Interviewer: How does a binder handle a mostly helical surface where acids and lysines lie among aromatic and aliphatic side chains? That is the problem posed by this site on a lysozyme inhibitor LprI-like N-terminal domain-containing protein.

The target sequence is: MRLAISVMLSLTAFWSNSVLAQGYSDEYNKCLNTSYGEIGTIKKCVEKELKNQEKLLNKAYKGYINKNVVNQSSIEQQHKLWLNRVDQKCYLKVTSAYMAVKQFKCVLEMTIERTYYYQTK

The starting nanobody is: EVQLVESGGGVVQPGRSLRLSCAASGFISILDTMSWVRQAPGKGLEWIGDIRSSGTKNYNPSLKSLVTISRDDSTNTLYLQMNSLRAEDTAIYYCAKSDYGRAGAFDLWGKGTLVTVSS

In silico complex, binder last:
């Protein structure tokens, strides 16, 4: 009888919980689940979560600088370059709630990724 | 809570330069685009330009050669440099905030600072 298959399936399930999934709050997921597809409600969910994730990013960024004081000026320059990449990838003129949600989700995903970068370096 | 306070207005002679400041108190989000807007007496609002958190700037094409927008991240302050001022530049100058991607849909305004160009 081989118990190793059960352990491998557990590791596979763990890997399916990617870094991106780790970033979202329970409040965000509940907000989306109760939106019933209403774009205005979804927009509010995304806006609130992005504000939350920006606070986490700022905390992680400051923590990263504090662990790497010698490189502070370089880290600050790289952060400004990252903001430029967010702009290049995510910026568009928004004329509807659908476009706003798409744009905010783009910024949200990049923010979560950058927070993870600062937390793991 | 963000508050916007303009300063640097006053009476200046034609042909001179003036630098306006907008001090932002509180957190400025990636979602925030900061703009300068003016209103001459008896006229409508005229957008001057804006700046995003990335440092990307956009200008009213008719004013682009006369103005420069900048920001100082360390003091959370935006600037409007105006050169070769003319009588028609007499206006109340406002700092305003809008969502990322919705330039022109302002959700927060300063009180304004008056610039009078007069000899």
């Amino acid at each position: 009888m081989r118990l190793a298959i059960s352990v491998m399936l557990s590791l596979t399930a763990f890997w399916s919980n990617s870094v991106l999934a780790q970033g979202y709050s329970d409040e965000y997921n509940k907000c989306l689940n109760t939106s019933y597809g209403e774009i205005g409600t979804i927009k509010k969910c995304v806006e609130k979560e992005l504000k939350n994730q920006e606070k986490l990013l700022n905390k992680a960024y400051k923590g990263y600088i504090n662990k790497n004081v010698v490189n502070q000026s370089s880290i600050e320059q790289q952060h400004k370059l990252w903001l430029n990449r967010v702009d290049q990838k995510c910026y568009l003129k928004v004329t509807s709630a659908y476009m706003a949600v798409k744009q905010f989700k783009c910024v949200l995903e990049m923010t979560i990724e950058r927070t993870y970068y600062y937390q793991t370096k | 809570e963000v508050q916007l306070v303009e300063s640097g207005g006053g009476v200046v002679q034609p042909g001179r330069s003036l630098r306006l400041s907008c001090a932002a108190s509180g957190f400025i989000s990636i979602l925030d685009t900061m703009s300068w807007v003016r209103q001459a007496p008896g006229k409508g609002l005229e957008w001057i330009g804006d700046i995003r958190s990335s440092g990307t700037k956009n200008y009213n094409p008719s004013l682009k050669s006369l103005v420069t927008i900048s920001r100082d991240d360390s003091t959370n302050t935006l600037y409007l440099q105006m050169n070769s001022l003319r009588a028609e530049d007499t206006a109340i100058y406002y700092c305003a905030k809008s969502d990322y991607g919705r330039a022109g849909a302002f959700d927060l305004w300063g009180k304004g600072t008056l610039v009078t160009v007069s000899s």

Designer: It has to cover greasy surface without burying charges that lack partners. In the starting model, the nanobody's CDR1 loop lies by target E54, CDR2 by target D87, and CDR3 by target Y91 and V94. Every structure and binding outcome here is computed rather than measured. Numbering is sequential along each chain, not by an antibody scheme.

Interviewer: Summarise the binding consequence of R52Y+Y100V.

Designer: Greatly reduced binding is predicted, relative to the start. Originally, binder R52 forms a salt bridge with target D87, while binder Y100 hydrogen-bonds to that acid and rests against target Y91, Q103 and V107. The mutant cannot be placed reliably. Replacing two partners of one carboxylate may be the cause, but their effects cannot be separated.

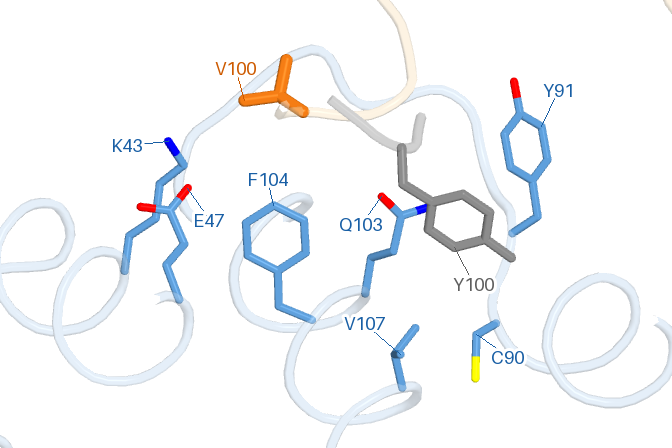
Y100V, overlaid on the earlier pose near target Y91, Q103 and V107, with the old side chain gray, the new one orange and target residues blue. Only one of the repeated predictions is pictured each time, with dashes for its possible hydrogen bonds; the text goes by what most predictions agree on, which may be fewer bonds.

Interviewer: I'm thinking about Y100R+G101S. Is it worth it?

Designer: Probably not; binding is predicted to fall. This removes the binder's Y100 ring and changes G101, whose backbone hydrogen-bonds to that of target V94. Arginine could in principle pair with target D87, but no dependable pose emerges to show it.

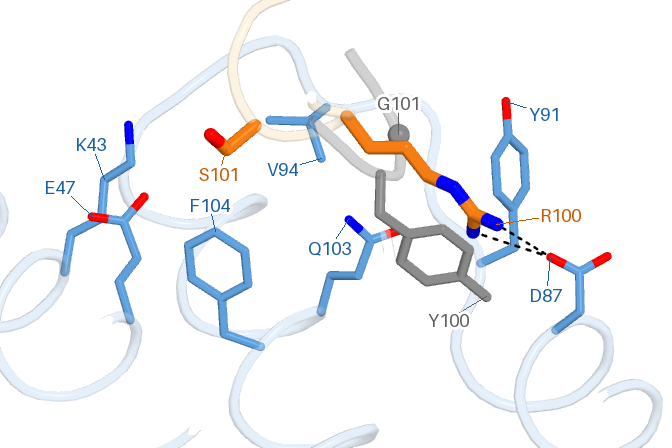
Y100R+G101S with target D87, Y91 and V94.

Interviewer: What happens to binding with I30K+Y100N?

Designer: It likely drops sharply. Binder I30 in CDR1 nestles against target E54, W82 and L83. Lysine would bring charge to a largely greasy spot, and asparagine at 100 offers much less surface than tyrosine. Either could hurt, though the mutant's placement is uncertain.

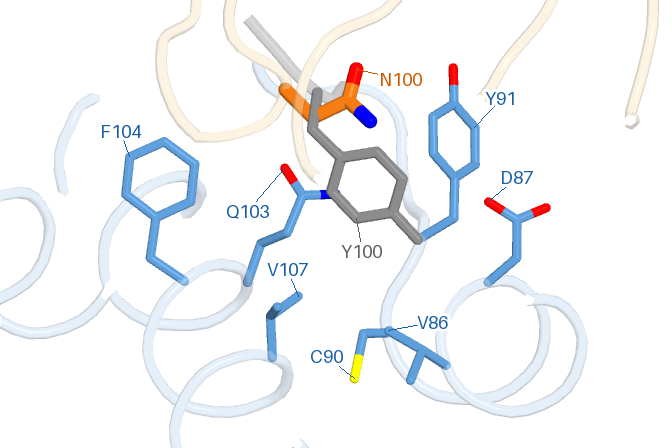
Y100N, overlaid on the earlier pose, with target D87, Y91 and Q103.

Interviewer: Is L31P+R52Y predicted to bind more strongly?

Designer: No, it appears to bind far more weakly, with no trustworthy pose. Binder L31 normally covers target L50 and F104. Proline might distort CDR1, while tyrosine at 52 gives up the charge that pairs with target D87.

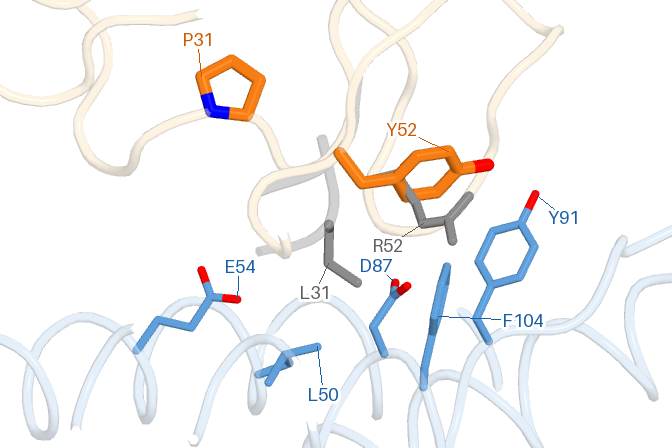
L31P+R52Y, overlaid on the earlier pose, with target L50, D87, Y91 and F104.

Interviewer: Tell me what L31V+R52V does to affinity.

Designer: It lowers predicted affinity a great deal. Valine keeps binder position 31 hydrophobic, but at 52 it has neither arginine's charge for target D87 nor its reach toward target Y91. The new contacts are unresolved, and this pair cannot tell us what either valine does alone.

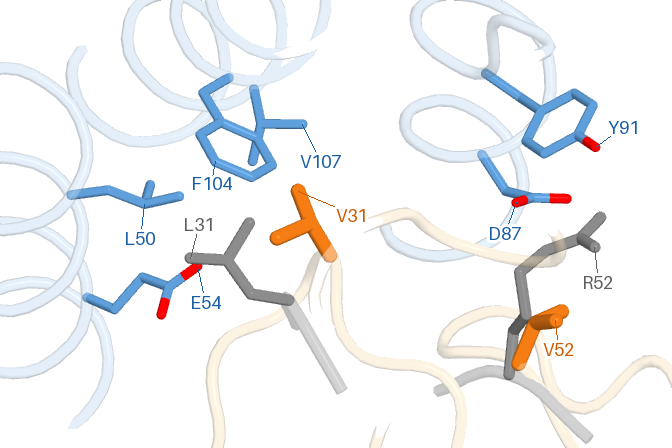
L31V+R52V with target L50, D87, Y91 and F104.

Interviewer: Sum up the effect of R52G alone.

Designer: Much weaker predicted binding, again without a settled pose. This isolates binder R52: removing the side chain that pairs with target D87 and leans on target Y91 is enough for a large loss, though glycine may also loosen CDR2. Losing arginine could likewise explain the double mutants at this position.

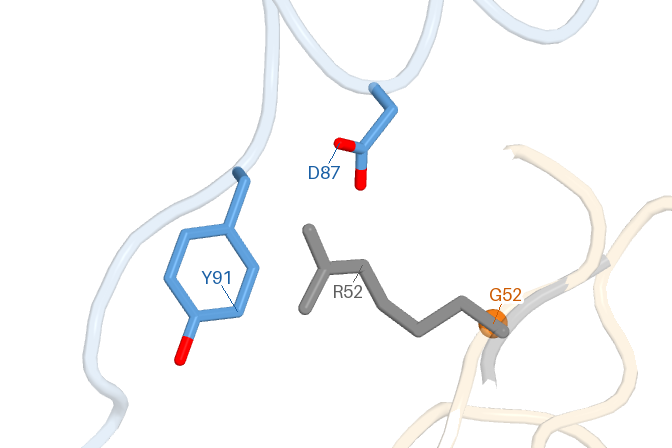
R52G with target D87 and Y91.

Interviewer: Would S29T be worth making?

Designer: Probably not; a fall in binding is expected. Binder S29 hydrogen-bonds to target E54. Threonine keeps the hydroxyl, so perhaps its extra methyl crowds the site or shifts CDR1, but the model is too uncertain to say. The start remains the best design so far.

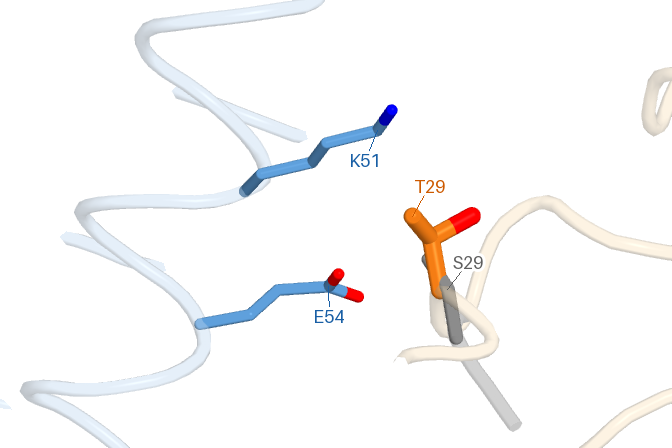
S29T with target K51 and E54.

Interviewer: What happens with G104R in the binder's CDR3?

Designer: Predicted binding goes up, so G104R is carried forward. Neither glycine nor arginine here keeps a steady contact with the target. However, the backbone of binder G101 gains a hydrogen bond to target Q103. Replacing a flexible glycine may help indirectly, by favoring a loop shape that fits.

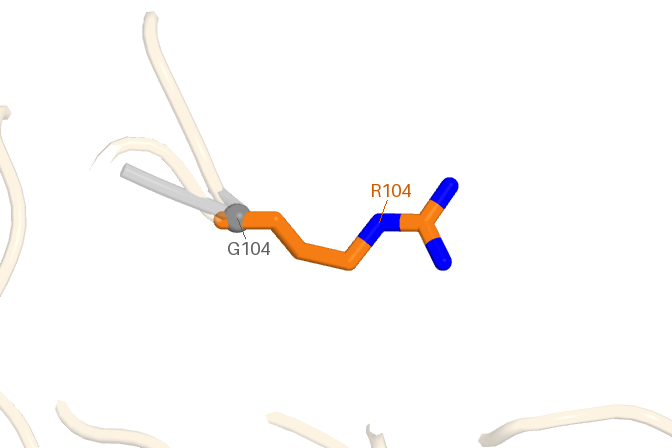
G104R, with no target residue near enough to be drawn.

Interviewer: Is adding F27Y predicted to strengthen binding?

Designer: No, it appears comparable to G104R alone, and F27 stays. Both rings at this CDR1 position lie against target E54, and tyrosine adds a hydrogen bond to it. That bond may only repay the cost of taking both groups away from water.

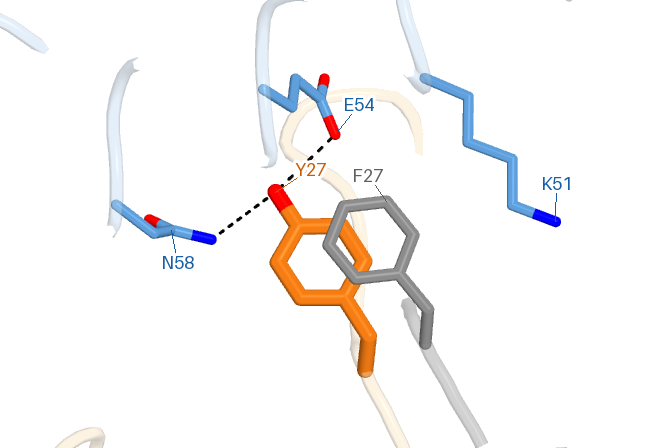
F27Y with target K51, E54 and N58.

Interviewer: Tell me what G101E does to affinity.

Designer: It lowers it, by prediction. The glutamate forms a salt bridge with target K43 and touches target V94, but the glycine's backbone hydrogen bonds to target V94 and Q103 disappear. Binder Y100 also loses target D87, and binder I30 loses target V107. One new charge pair apparently cannot cover those losses.

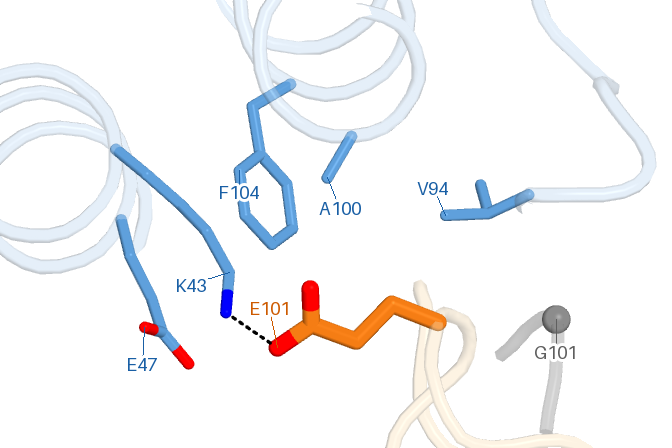
G101E with target K43 and V94, the old binder overlaid on the new pose.

Interviewer: Summarise the consequence of Y100W.

Designer: Essentially unaltered binding is predicted, so it is not adopted. Tryptophan keeps tyrosine's contacts with target C90, Y91, Q103 and V107, but drops the hydrogen bond to target D87. Binder T56 and G101 lose hydrogen bonds too, while binder F27 reaches target K55 and binder L31 reaches target Q103. Added packing may offset the polar losses.

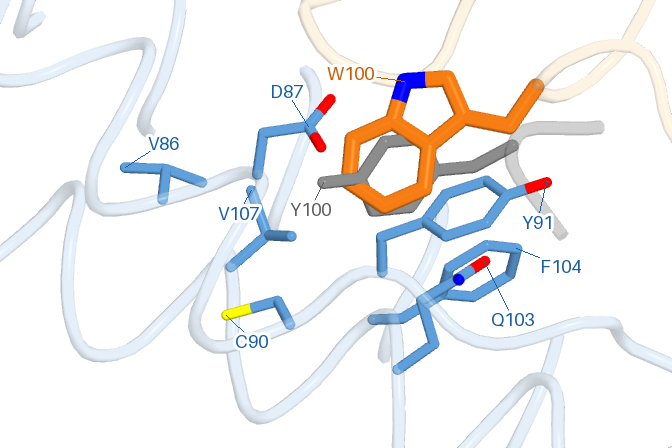
Y100W with target D87, C90, Y91, Q103 and V107.

Interviewer: How about L31V by itself? Worth it?

Designer: Probably, yes. A gain in binding is predicted, and L31V joins G104R in the best design so far. Valine meets the same target residues as leucine, L50, F104 and V107, while binder Y100 stops packing against target D87. Those contacts don't explain the gain, though a compact side chain may sit more comfortably. The earlier L31V+R52V loss now points toward R52V.

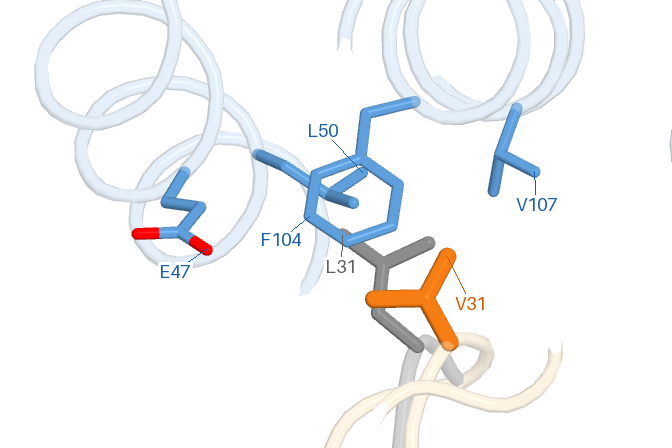
L31V with target L50, F104 and V107.

Interviewer: What happens to binding with D99W+G101Y?

Designer: It likely falls steeply. Binder D99 sits near the like-charged target E47, but also pairs with target K43 and touches target F104. Tryptophan lies against K43 and E47 without that salt bridge. Tyrosine at 101 swaps the backbone bond to target V94 for contact with target Y91 and Q103, and binder S54, Y100 and R102 each lose packing. Two bulky additions may displace the loop.

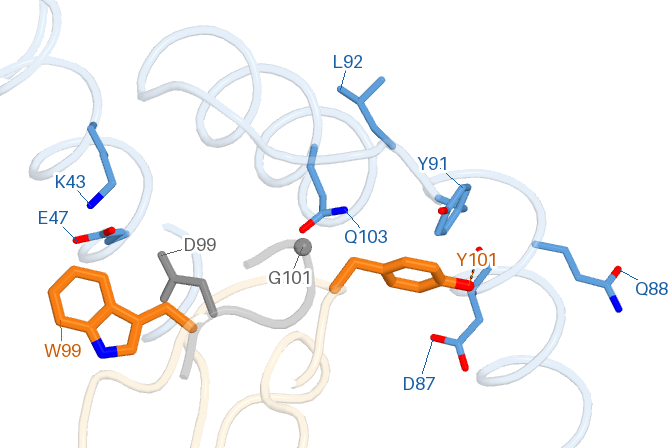
D99W+G101Y with target K43, E47, Y91 and Q103.

Interviewer: Is Y100W+G101S predicted to bind more strongly?

Designer: Yes, it appears to, and both mutations are kept. Binder Y100 now meets target Y91 and Q103, and tryptophan extends that to C90 and V107. Serine trades glycine's backbone bond to target V94 for contact with target A100 and F104. This broader packing seems to outweigh binder D99 losing its salt bridge and binder R102 leaving target V94. Y100W alone looks neutral before L31V, so I credit only the pair.

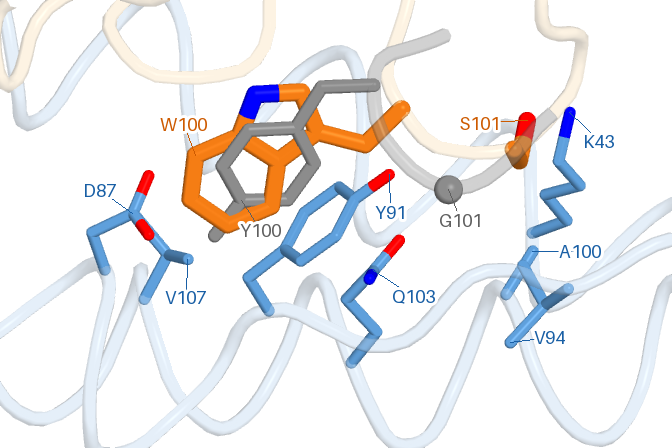
Y100W+G101S with target Y91, V94, A100, Q103 and V107.

Interviewer: Tell me how S54E affects affinity.

Designer: It lowers computed affinity severely. Binder S54 in CDR2 sits against target D87 and hydrogen-bonds to it. Glutamate would put a longer, negative side chain beside that acid. Repulsion and crowding are plausible, although the mutant has no reliable placement.

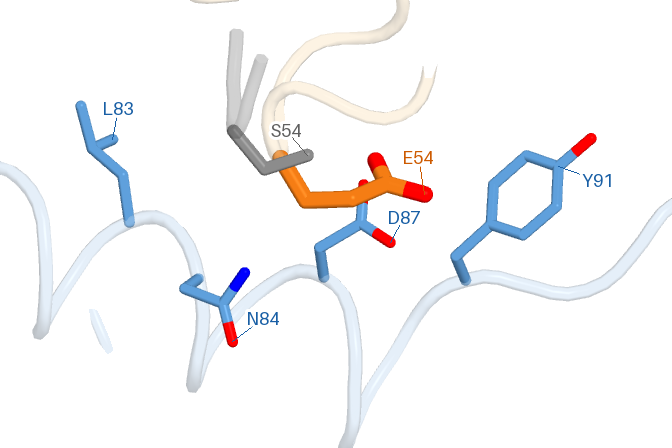
S54E, overlaid on the earlier pose, with target L83, N84, D87 and Y91.

Interviewer: Give me the binding consequence of W100R.

Designer: Strongly reduced binding in the model. Arginine makes a salt bridge with target D87 and still touches Y91, but gives up target C90, Q103 and V107. Binder S54 shifts its packing from target D87 to L83. Broad aromatic coverage seems to matter more here than charge, consistent with the losses in mutants carrying valine, asparagine or arginine at 100.

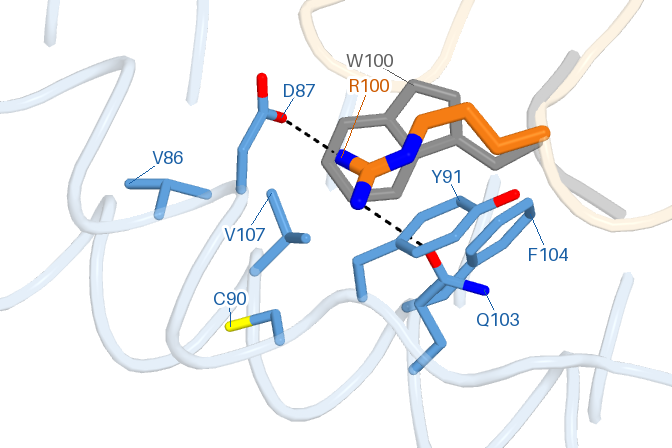
W100R with target D87, C90, Y91, Q103 and V107.

Interviewer: Is S101M worth considering?

Designer: Probably not; binding is predicted to fall a long way. Methionine keeps contact with target A100 and reaches K43 and V94, but loses target F104. Together with the glutamate and tyrosine mutants, this suggests that binder position 101 suits a small residue.

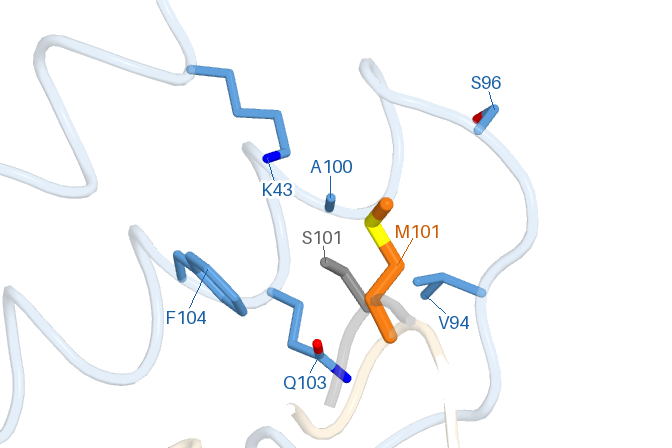
S101M with target K43, V94, A100 and F104.

Interviewer: What happens with V31L+R102Y?

Designer: Binding likely goes down markedly. Leucine keeps valine's contacts and adds target Q103. Tyrosine removes the like-charge pairing of binder R102 with target K43, but only grazes that lysine. Binder D99 loses target F104, binder S101 moves from target A100 to V94, and binder W100 gains target D87. Undoing the favorable L31V may contribute, but the share due to R102Y is unknown.

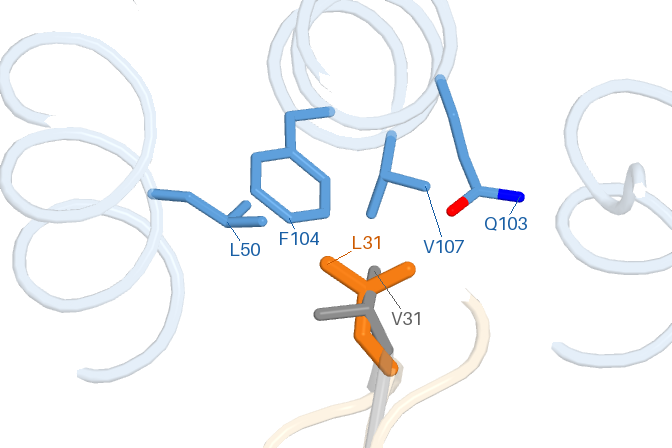
V31L with target L50, Q103, F104 and V107.

Interviewer: Is F27L predicted to bind more strongly?

Designer: No, it appears about the same, so F27 stays. The binder's phenylalanine lies along target K51, E54 and K55, whereas leucine merely brushes these and N58. As with tyrosine, little changes, suggesting that this packing contributes modestly.

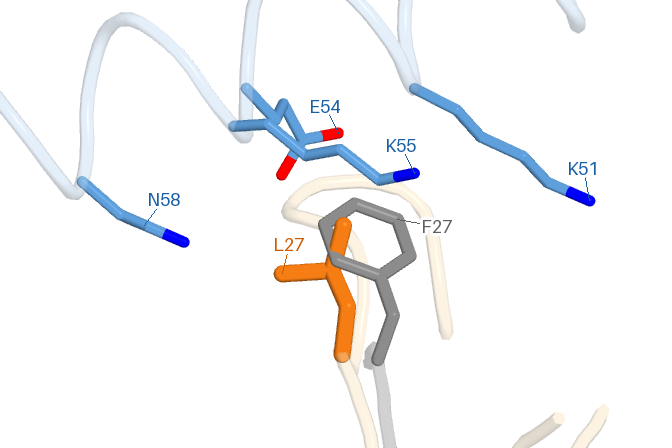
F27L with target K51, E54, K55 and N58.

Interviewer: Which design comes out best overall?

Designer: The one carrying L31V+Y100W+G101S+G104R. It is predicted to bind far better than the start, with a confidently modelled interface.

Its sequence is: EVQLVESGGGVVQPGRSLRLSCAASGFISIVDTMSWVRQAPGKGLEWIGDIRSSGTKNYNPSLKSLVTISRDDSTNTLYLQMNSLRAEDTAIYYCAKSDWSRARAFDLWGKGTLVTVSS

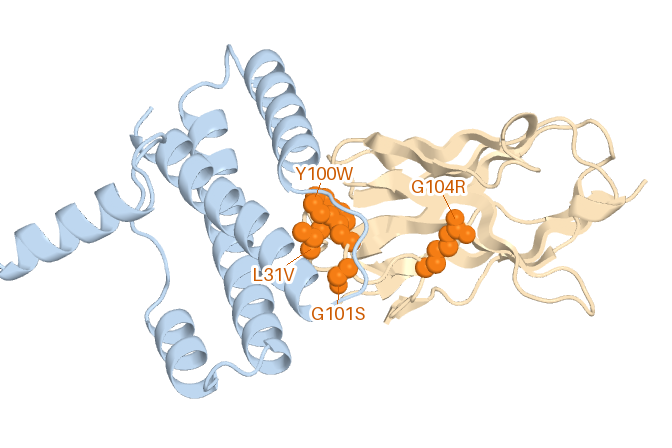
The whole final complex, with the target pale blue, the binder pale orange and the side chains of L31V+Y100W+G101S+G104R as orange spheres.

Interviewer: So what does this target want from a binder?

Designer: The predictions favor polar partners for two target acids, with well-fitted hydrophobic packing nearby. For target D87, keep the positive charge of binder R52 and the small hydroxyl side chain of S54. For target E54, keep binder S29 and the backbone hydrogen bond from I30, which also covers target W82 and L83.

They favor compact valine at binder 31, against target L50, F104 and V107, and a large aromatic at binder 100, best as tryptophan with a small serine at 101. Arginine at binder 104 appears to help indirectly, while 27 tolerates phenylalanine, tyrosine or leucine.

They argue against removing binder R52, threonine at 29, an acid at 54, losing the ring at 100 and adding bulk at 101. A new salt bridge is not expected to pay here when it costs existing packing or backbone hydrogen bonds.